Side-chain replacements in a nanobody against a Defluviimonas metalloprotease

The target was a metalloprotease from Defluviimonas sp., possibly a single domain of it: MRCDAPLVTAEARTPELARATCGAVSEALEALGRCGLTMMQPLLVTVLAAPEHPVHGVCLGYYDSHSRCISVAEPARYPALLPAGDARRDLPPDRLFRGLVAHEVAHAVIAQLPGGTKVAPEHHEFIAAVFEMEVYGPESRAALLAADPVRAEGSRDMVNMGIYALAPRVFGNNAWALYQAEPDGCALVRGIVSGERALGFR

The starting nanobody, numbered sequentially rather than by an antibody scheme, was: EVQLQASGGGLVQAGGSLRLSCAASRSLSSFMFAGWYRQAPGKQRELVASIFEGDYLNYPDSVKGRFAISRDNAENTVYLQMNSLKPEDTAVYYCNTANFLFRHFWGQGTQVTVSS

In silico complex, binder last:
Amino acid sequence: MRCDAPLVTAEARTPELARATCGAVSEALEALGRCGLTMMQPLLVTVLAAPEHPVHGVCLGYYDSHSRCISVAEPARYPALLPAGDARRDLPPDRLFRGLVAHEVAHAVIAQLPGGTKVAPEHHEFIAAVFEMEVYGPESRAALLAADPVRAEGSRDMVNMGIYALAPRVFGNNAWALYQAEPDGCALVRGIVSGERALGFR
Amino acid sequence: EVQLQASGGGLVQAGGSLRLSCAASRSLSSFMFAGWYRQAPGKQRELVASIFEGDYLNYPDSVKGRFAISRDNAENTVYLQMNSLKPEDTAVYYCNTANFLFRHFWGQGTQVTVSS
Repeated sequence: MRCDAPLVTAEARTPELARATCGAVSEALEALGRCGLTMMQPLLVTVLAAPEHPVHGVCLGYYDSHSRCISVAEPARYPALLPAGDARRDLPPDRLFRGLVAHEVAHAVIAQLPGGTKVAPEHHEFIAAVFEMEVYGPESRAALLAADPVRAEGSRDMVNMGIYALAPRVFGNNAWALYQAEPDGCALVRGIVSGERALGFR
Repeated sequence: EVQLQASGGGLVQAGGSLRLSCAASRSLSSFMFAGWYRQAPGKQRELVASIFEGDYLNYPDSVKGRFAISRDNAENTVYLQMNSLKPEDTAVYYCNTANFLFRHFWGQGTQVTVSS
């Protein structure tokens, strides 16, 4: 299905889900665009029962830089794919879907930008988490933040792949807290992409 | 599910070396993260080495330059090479892995004791 957004194609099991995917991508691109992160290359988004990375196996979603393809899990699959105790399990399925799409769209847009291929894994995930949280909306964000509390101003030292791997909700909530504590969160995001700013292990 | 078996601990003199092994019961190529942690008596467990997606390595300053994590997908094993060992490295060492669905798997610990 070609989306109203130019250069975006969505594929899903049903036409209704493909239309919902187009809407989710548009919301994500608008959020990224408010920080000056603009999509420059065509994007295919495929919604699958269980996305499978060719190297890493089953996942919630991924972006493939060679094919410029995003794969995201169907909302019906989230109870089986999310770990027990992940507070995202309690979000409205449509909000969770849009947040997960925004997460992968952020990876895709960063990879298209100058310097984007040099962004460290923890910074890629930091930015993806910021836009995932942005798209969740205020009620869903409040629920997620309450379930896995972090410092109000966040912690730069928690932006690392160990926290991401073992405590993904803490990583995401901390990313949002850091972004909100910045006087200009969008400038922080742009600085990370350009290589002028860094977070993570000291 | 996935079983991890850590081995290679023992008693070693200060300045010596050990190599720890963490064998997995399933293919390691499907894991996004592997890490080595240690816990001394009365202290919290701390990360001492990690590898993300097979090639992104991280170490805390306390072990940087002395410890090296590596991965052998053919043997389904994660290694920790520990050089220039100090008495303060005495701890139980644990390995862990996480997949892209954030399922975590921990090995049993192996004791490392560094004598002065």

All structures and effects described here came from computation, not experiment.

The first variant combined F52L+F100L. In the binder, Phe52 of CDR2 lay against the target's Pro121 and Met161, and Phe100 of CDR3 against its His56. The variant was predicted to bind much worse and was dropped. It could not be placed reliably on the target. Leucine keeps hydrophobicity but gives up the flat ring, a loss that may have mattered at either site.

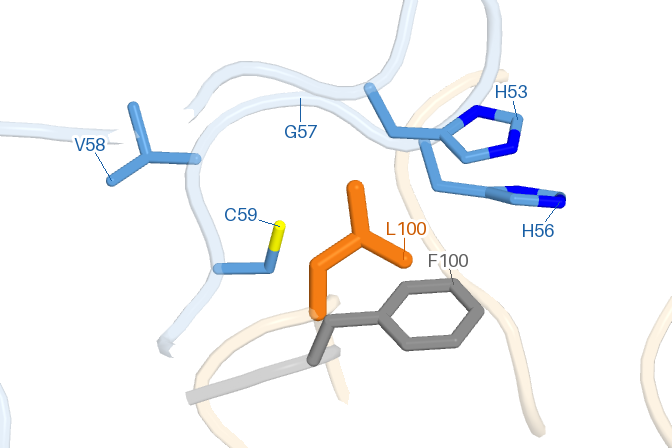
F100L overlaid on the earlier pose near target His53, His56 and Cys59, with the old side chain gray, the new one orange and target residues blue. Here and below, any dashes link polar atoms that lie close in one sampled model; only those that persist from model to model count as bonds in the text.

Y56R replaced a CDR2 tyrosine that rested on the target's Pro121, Glu122 and Met161 and hydrogen-bonded to Glu122. The change sharply decreased predicted affinity. No dependable binding mode emerged. Arginine could in principle pair with Glu122, but charge was apparently no substitute for a ring that both covered nonpolar surface and positioned a hydroxyl.

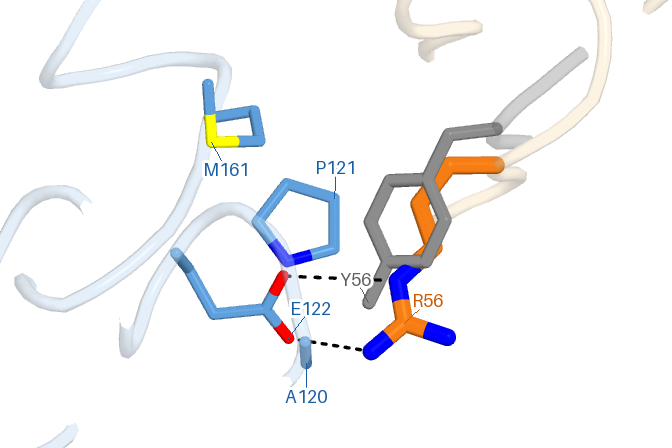
Y56R beside target Pro121, Glu122 and Met161.

The binder was next altered by F33S+R103K. Phe33, in CDR1, covered the target's Met161, Gly162 and Ala165, while Arg103, in CDR3, touched Pro83 and hydrogen-bonded to the backbone of Ala80 and Leu81. The modelled grip stayed about as it was, and neither replacement was kept. Ser33 only grazed Ala165, and Lys103 held no lasting contact. The binder's Phe52 traded Pro121 for Tyr164, and its Asn58 gained a hydrogen bond to the Met161 backbone, adjustments that may have offset the losses.

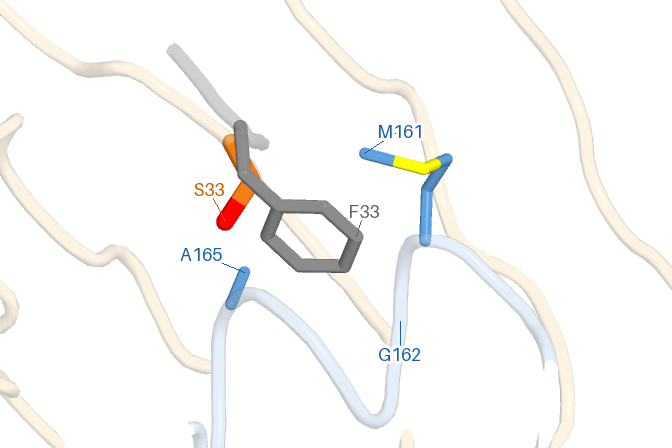
F33S beside target Met161, Gly162 and Ala165.

R103L+H104W replaced the same arginine and its neighbor His104, which leaned on the target's Leu166 and hydrogen-bonded to its backbone. This variant was computed to bind far less strongly than the working design, still the starting sequence. Its position on the target was uncertain. Since Arg103 had just lost its contacts at little apparent cost, crowding by tryptophan was a plausible cause, though the replacements were not separated.

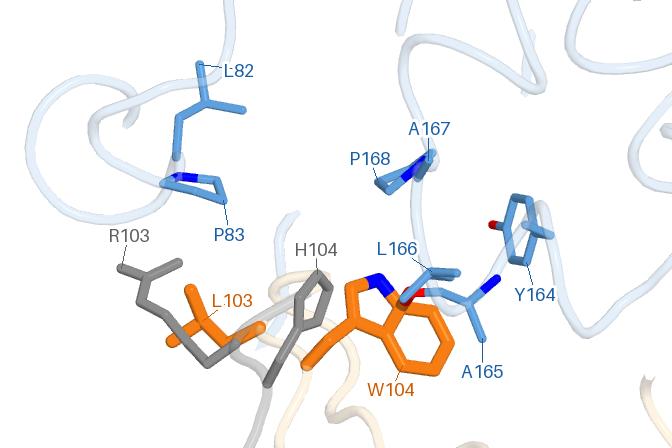
R103L+H104W near target Pro83, Ala165 and Leu166.

S29R+F52L changed a CDR1 serine that brushed the target's Val55 and His56, and again removed the ring beside Pro121 and Met161. It produced much weaker predicted binding, with no well-defined complex. The recurrence of F52L cast suspicion on the lost ring without clearing the arginine.

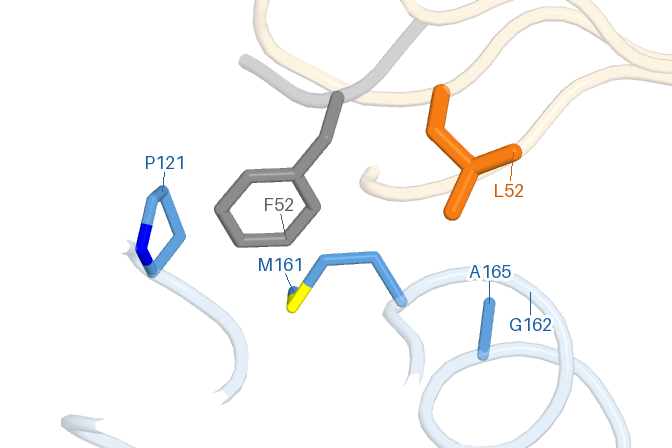
F52L near target Pro121 and Met161.

Y56K put lysine in place of the tyrosine spanning the target's Pro121, Glu122 and Met161. The variant was expected to bind far worse and was discarded. As with arginine, no convincing placement was found, suggesting that a flexible cation could not reproduce the tyrosine's fit.

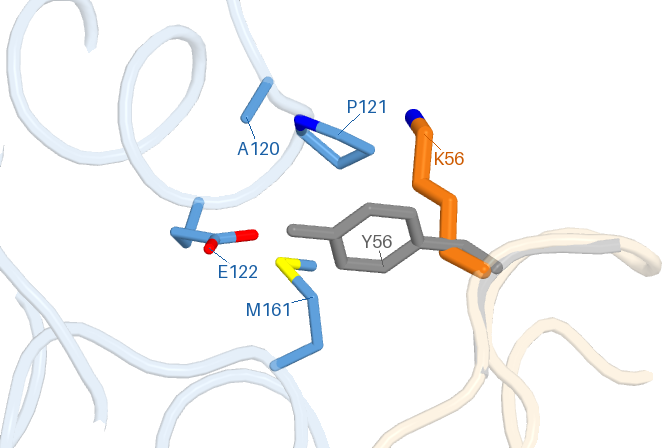
Y56K overlaid on the earlier pose beside target Pro121, Glu122 and Met161.

N58E lengthened a CDR2 side chain that lay against the target's Phe201. The change increased predicted affinity, and this variant became the working design. Glu58 retained Phe201, added contacts with Asn160 and Met161, and hydrogen-bonded to the Met161 backbone. Its greater reach seemingly outweighed both the nearby like charge of the target's Glu122 and the lost contact between binder Ala98 and target Ala165.

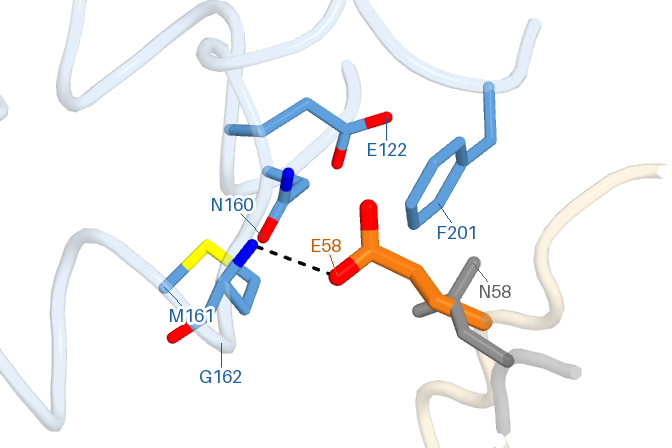
N58E among target Glu122, Asn160, Met161 and Phe201.

The binder was then altered by F52L+Y56I, removing both rings that met the target's Pro121 and Met161. Tyr56 by now hydrogen-bonded to Arg202 as well as Glu122. The modelled grip was greatly loosened, and no trustworthy arrangement remained. Aliphatic side chains offered neither flat faces nor a hydroxyl, so either replacement could have been responsible.

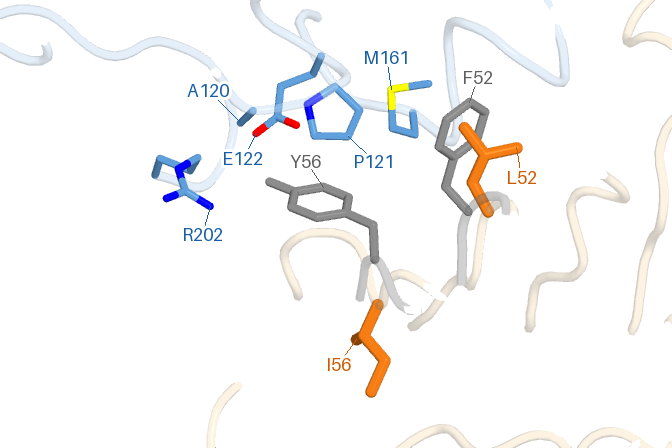
F52L+Y56I overlaid on the earlier pose near target Pro121, Glu122, Met161 and Arg202.

F33K introduced a charge where the binder's phenylalanine covered the target's Met161, Gly162 and Ala165. The variant was predicted to bind far less strongly than the working design, and its placement was unresolved. Serine had been tolerated here alongside R103K, so the trouble probably lay less in losing the ring than in forcing a long, charged side chain against a nonpolar helical surface.

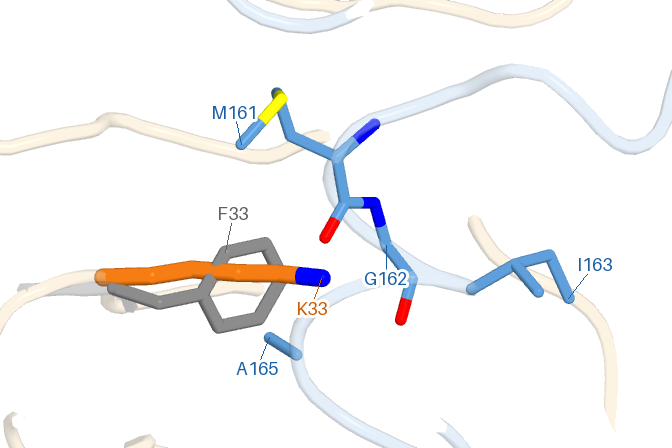
F33K overlaid on the earlier pose beside target Met161, Gly162 and Ala165.

E53D+H104N shortened two side chains. Glu53, in CDR2, only skimmed the target's His56, while His104 touched Ala165 and Leu166 and now hydrogen-bonded to the Ala165 backbone. The pair produced tighter computed binding and was carried forward. Asp53 formed a hydrogen bond to His56, and Asn104 kept the backbone bond and the Leu166 contact with less bulk. The shorter acid may have been better placed for the histidine, but the gain could be credited only to the pair.

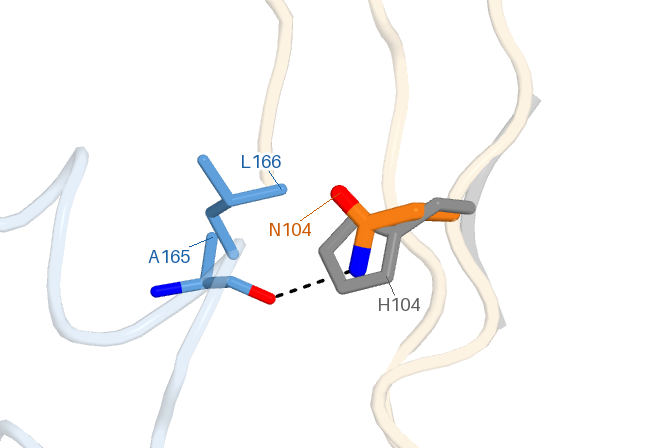
H104N beside target Ala165 and Leu166.

In E58L+Y59W, the binder exchanged the glutamate that contacted the target's Asn160, Met161 and Phe201, and enlarged a tyrosine that scarcely reached Phe201. The variant was predicted to bind much worse and was set aside. Leu58 still met Asn160 and Phe201 but lost Met161 and its backbone hydrogen bond, while Trp59 remained marginal. Hydrogen bonds from the framework's Tyr37 and Lys64 to the backbone of target Gly162 and Phe201 also vanished, as did contact between binder Met32 and target His56. The glutamate may have helped seat the whole binder, although the tryptophan could also have disturbed it.

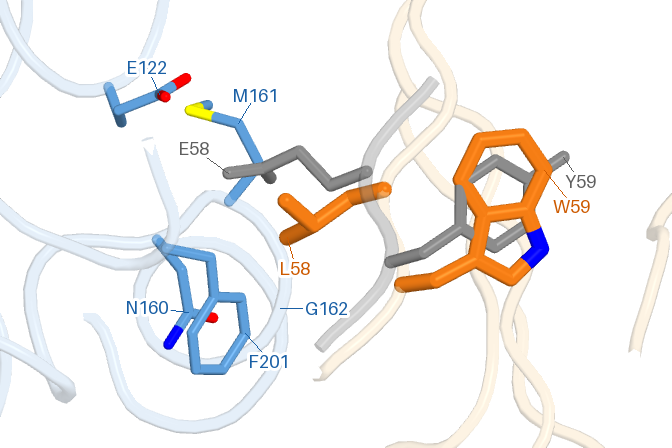
E58L+Y59W near target Asn160, Met161 and Phe201.

F31Y added a hydroxyl to a CDR1 ring in glancing contact with the target's His56. The change left predicted affinity essentially unaltered and was not retained. Tyr31 was just as peripheral, its hydroxyl apparently finding no partner.

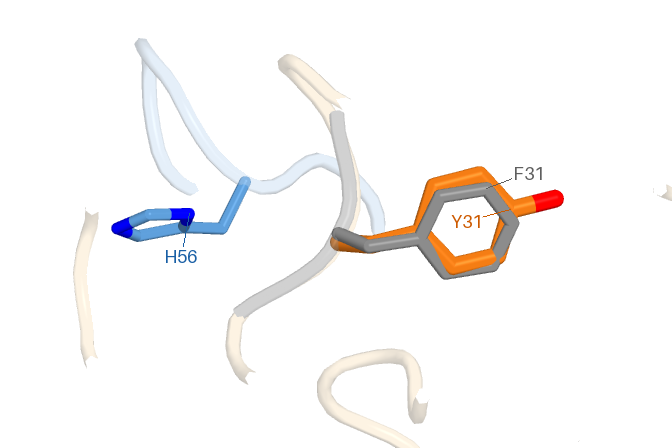
F31Y near target His56.

The binder was altered by L28I+F100I. Leu28, in CDR1, had no persistent target contact, whereas Phe100 now sat against the target's His53, His56 and Cys59. The modelled grip tightened, giving a new working design. Ile28 stayed clear of the target, Ile100 kept the same partners, and the backbone of the binder's Ser30 gained a hydrogen bond to His56. A more compact residue at 100, or a subtly reshaped CDR1, may have let that bond form.

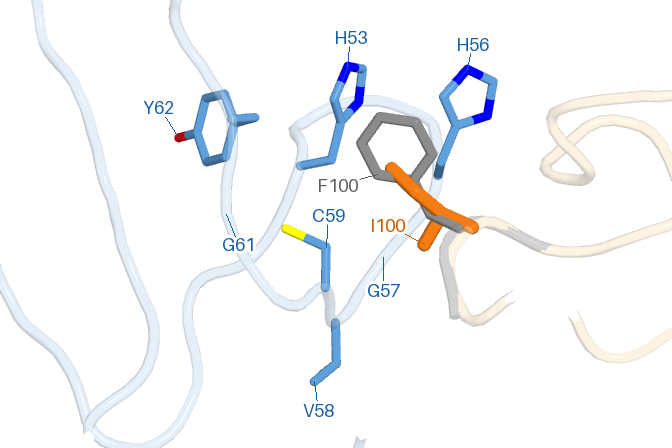
F100I beside target His53, His56 and Cys59.

M32F+Y56D replaced a CDR1 methionine touching the target's His56, Tyr164 and Ala165, together with the tyrosine bonded to Glu122 and Arg202. The variant was computed to bind far less strongly than the working design. Phe32 lost Ala165. Asp56 kept Pro121 and formed a salt bridge with Arg202, but gave up Met161 and brought negative charge close to Glu122. The ion pair apparently could not repay the lost packing and repulsion, though M32F may have shared the cost.

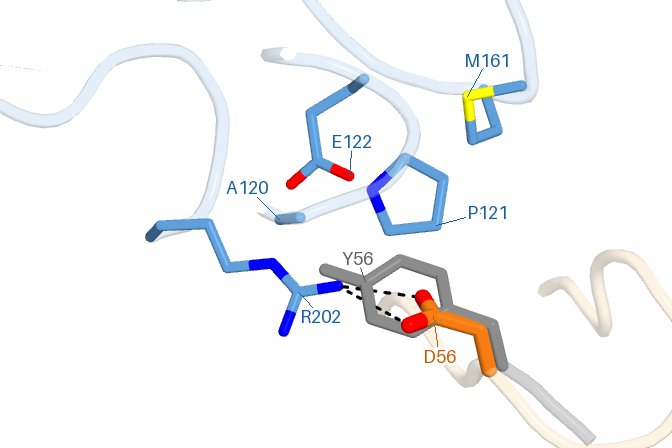
Y56D among target Pro121, Glu122, Met161 and Arg202.

Y59W+I100L changed the binder's tyrosine at the edge of target Phe201 and its isoleucine against His53, His56 and Cys59. It produced much weaker predicted binding. Both new residues kept their predecessors' contacts, which therefore did not explain the result. Each replacement had appeared in an earlier unfavorable pair, but neither was tested alone.

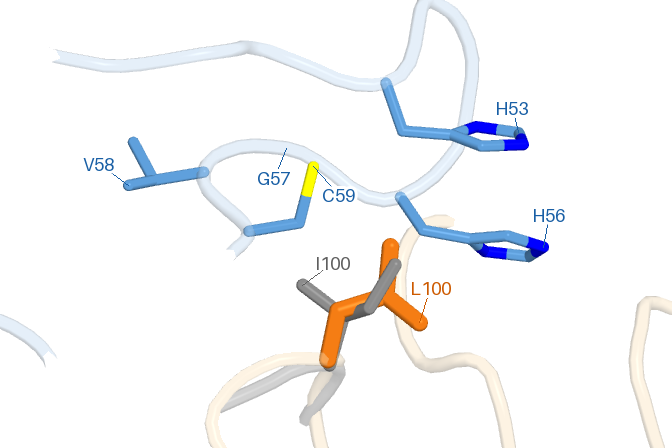
I100L beside target His53, His56 and Cys59.

F52I removed the binder's ring from the target's Pro121, Met161 and Tyr164. The variant was predicted to bind far worse and was rejected. Ile52 made no sustained contact and the binder shifted, pulling its Met32 from Tyr164 and its Tyr56 from Met161. This single replacement suggested that Phe52 braced its neighbors, in keeping with the losses in every variant containing F52L.

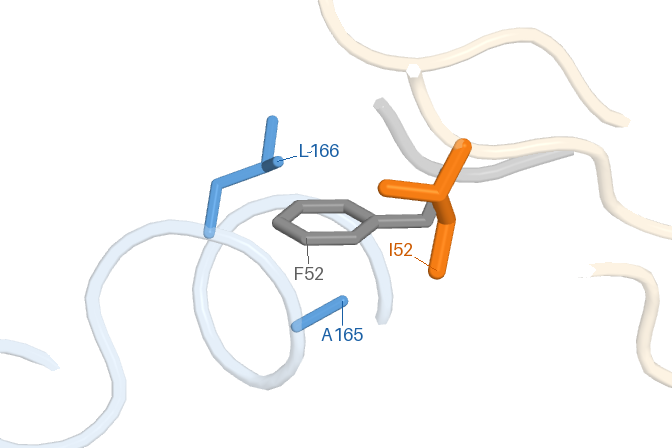
F52I near target Ala165 and Leu166, with the earlier binder overlaid on the new pose.

The best design overall carried L28I+E53D+N58E+F100I+H104N. Its interface was modelled with confidence, and it was predicted to bind far better than the starting nanobody.

Its sequence was: EVQLQASGGGLVQAGGSLRLSCAASRSISSFMFAGWYRQAPGKQRELVASIFDGDYLEYPDSVKGRFAISRDNAENTVYLQMNSLKPEDTAVYYCNTANILFRNFWGQGTQVTVSS

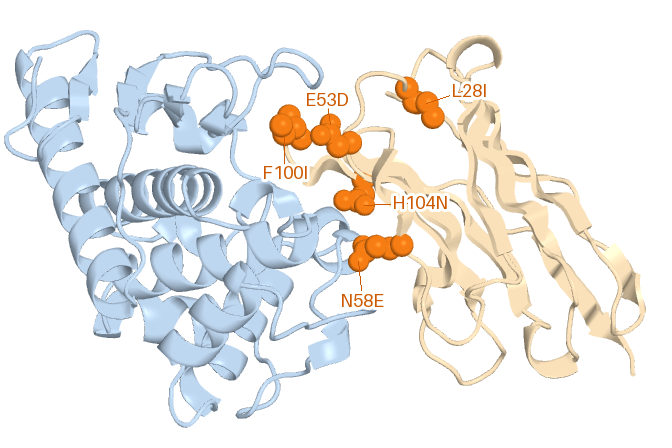
The final complex, with the target pale blue, the binder pale orange and the replaced side chains as orange spheres.

The predictions favored a binder with two aromatic anchors around the target's Pro121 and Met161: Phe52, and Tyr56 with its hydroxyl available to Glu122 and Arg202. Beside them, glutamate was preferred at binder position 58, long enough to meet Met161 and bond to its backbone. At the target's His56 loop, they favored Asp53 as a hydrogen-bond partner and Ile100 for packing, and near Ala165 and Leu166 the small, polar Asn104, although each of these arrived in a pair. The binder's Leu101, Phe102 and Trp106 supplied further hydrophobic contact but were never varied.

The clearest choices to avoid were a positive charge at binder position 33 or 56 and isoleucine at 52. Leucine at 52, 58, 100 or 103, isoleucine or aspartate at 56, tryptophan at 59 or 104, arginine at 29 and phenylalanine at 32 were disfavored only in combination. Overall, the modelled target rewarded modest changes in side-chain length and shape around an intact aromatic core.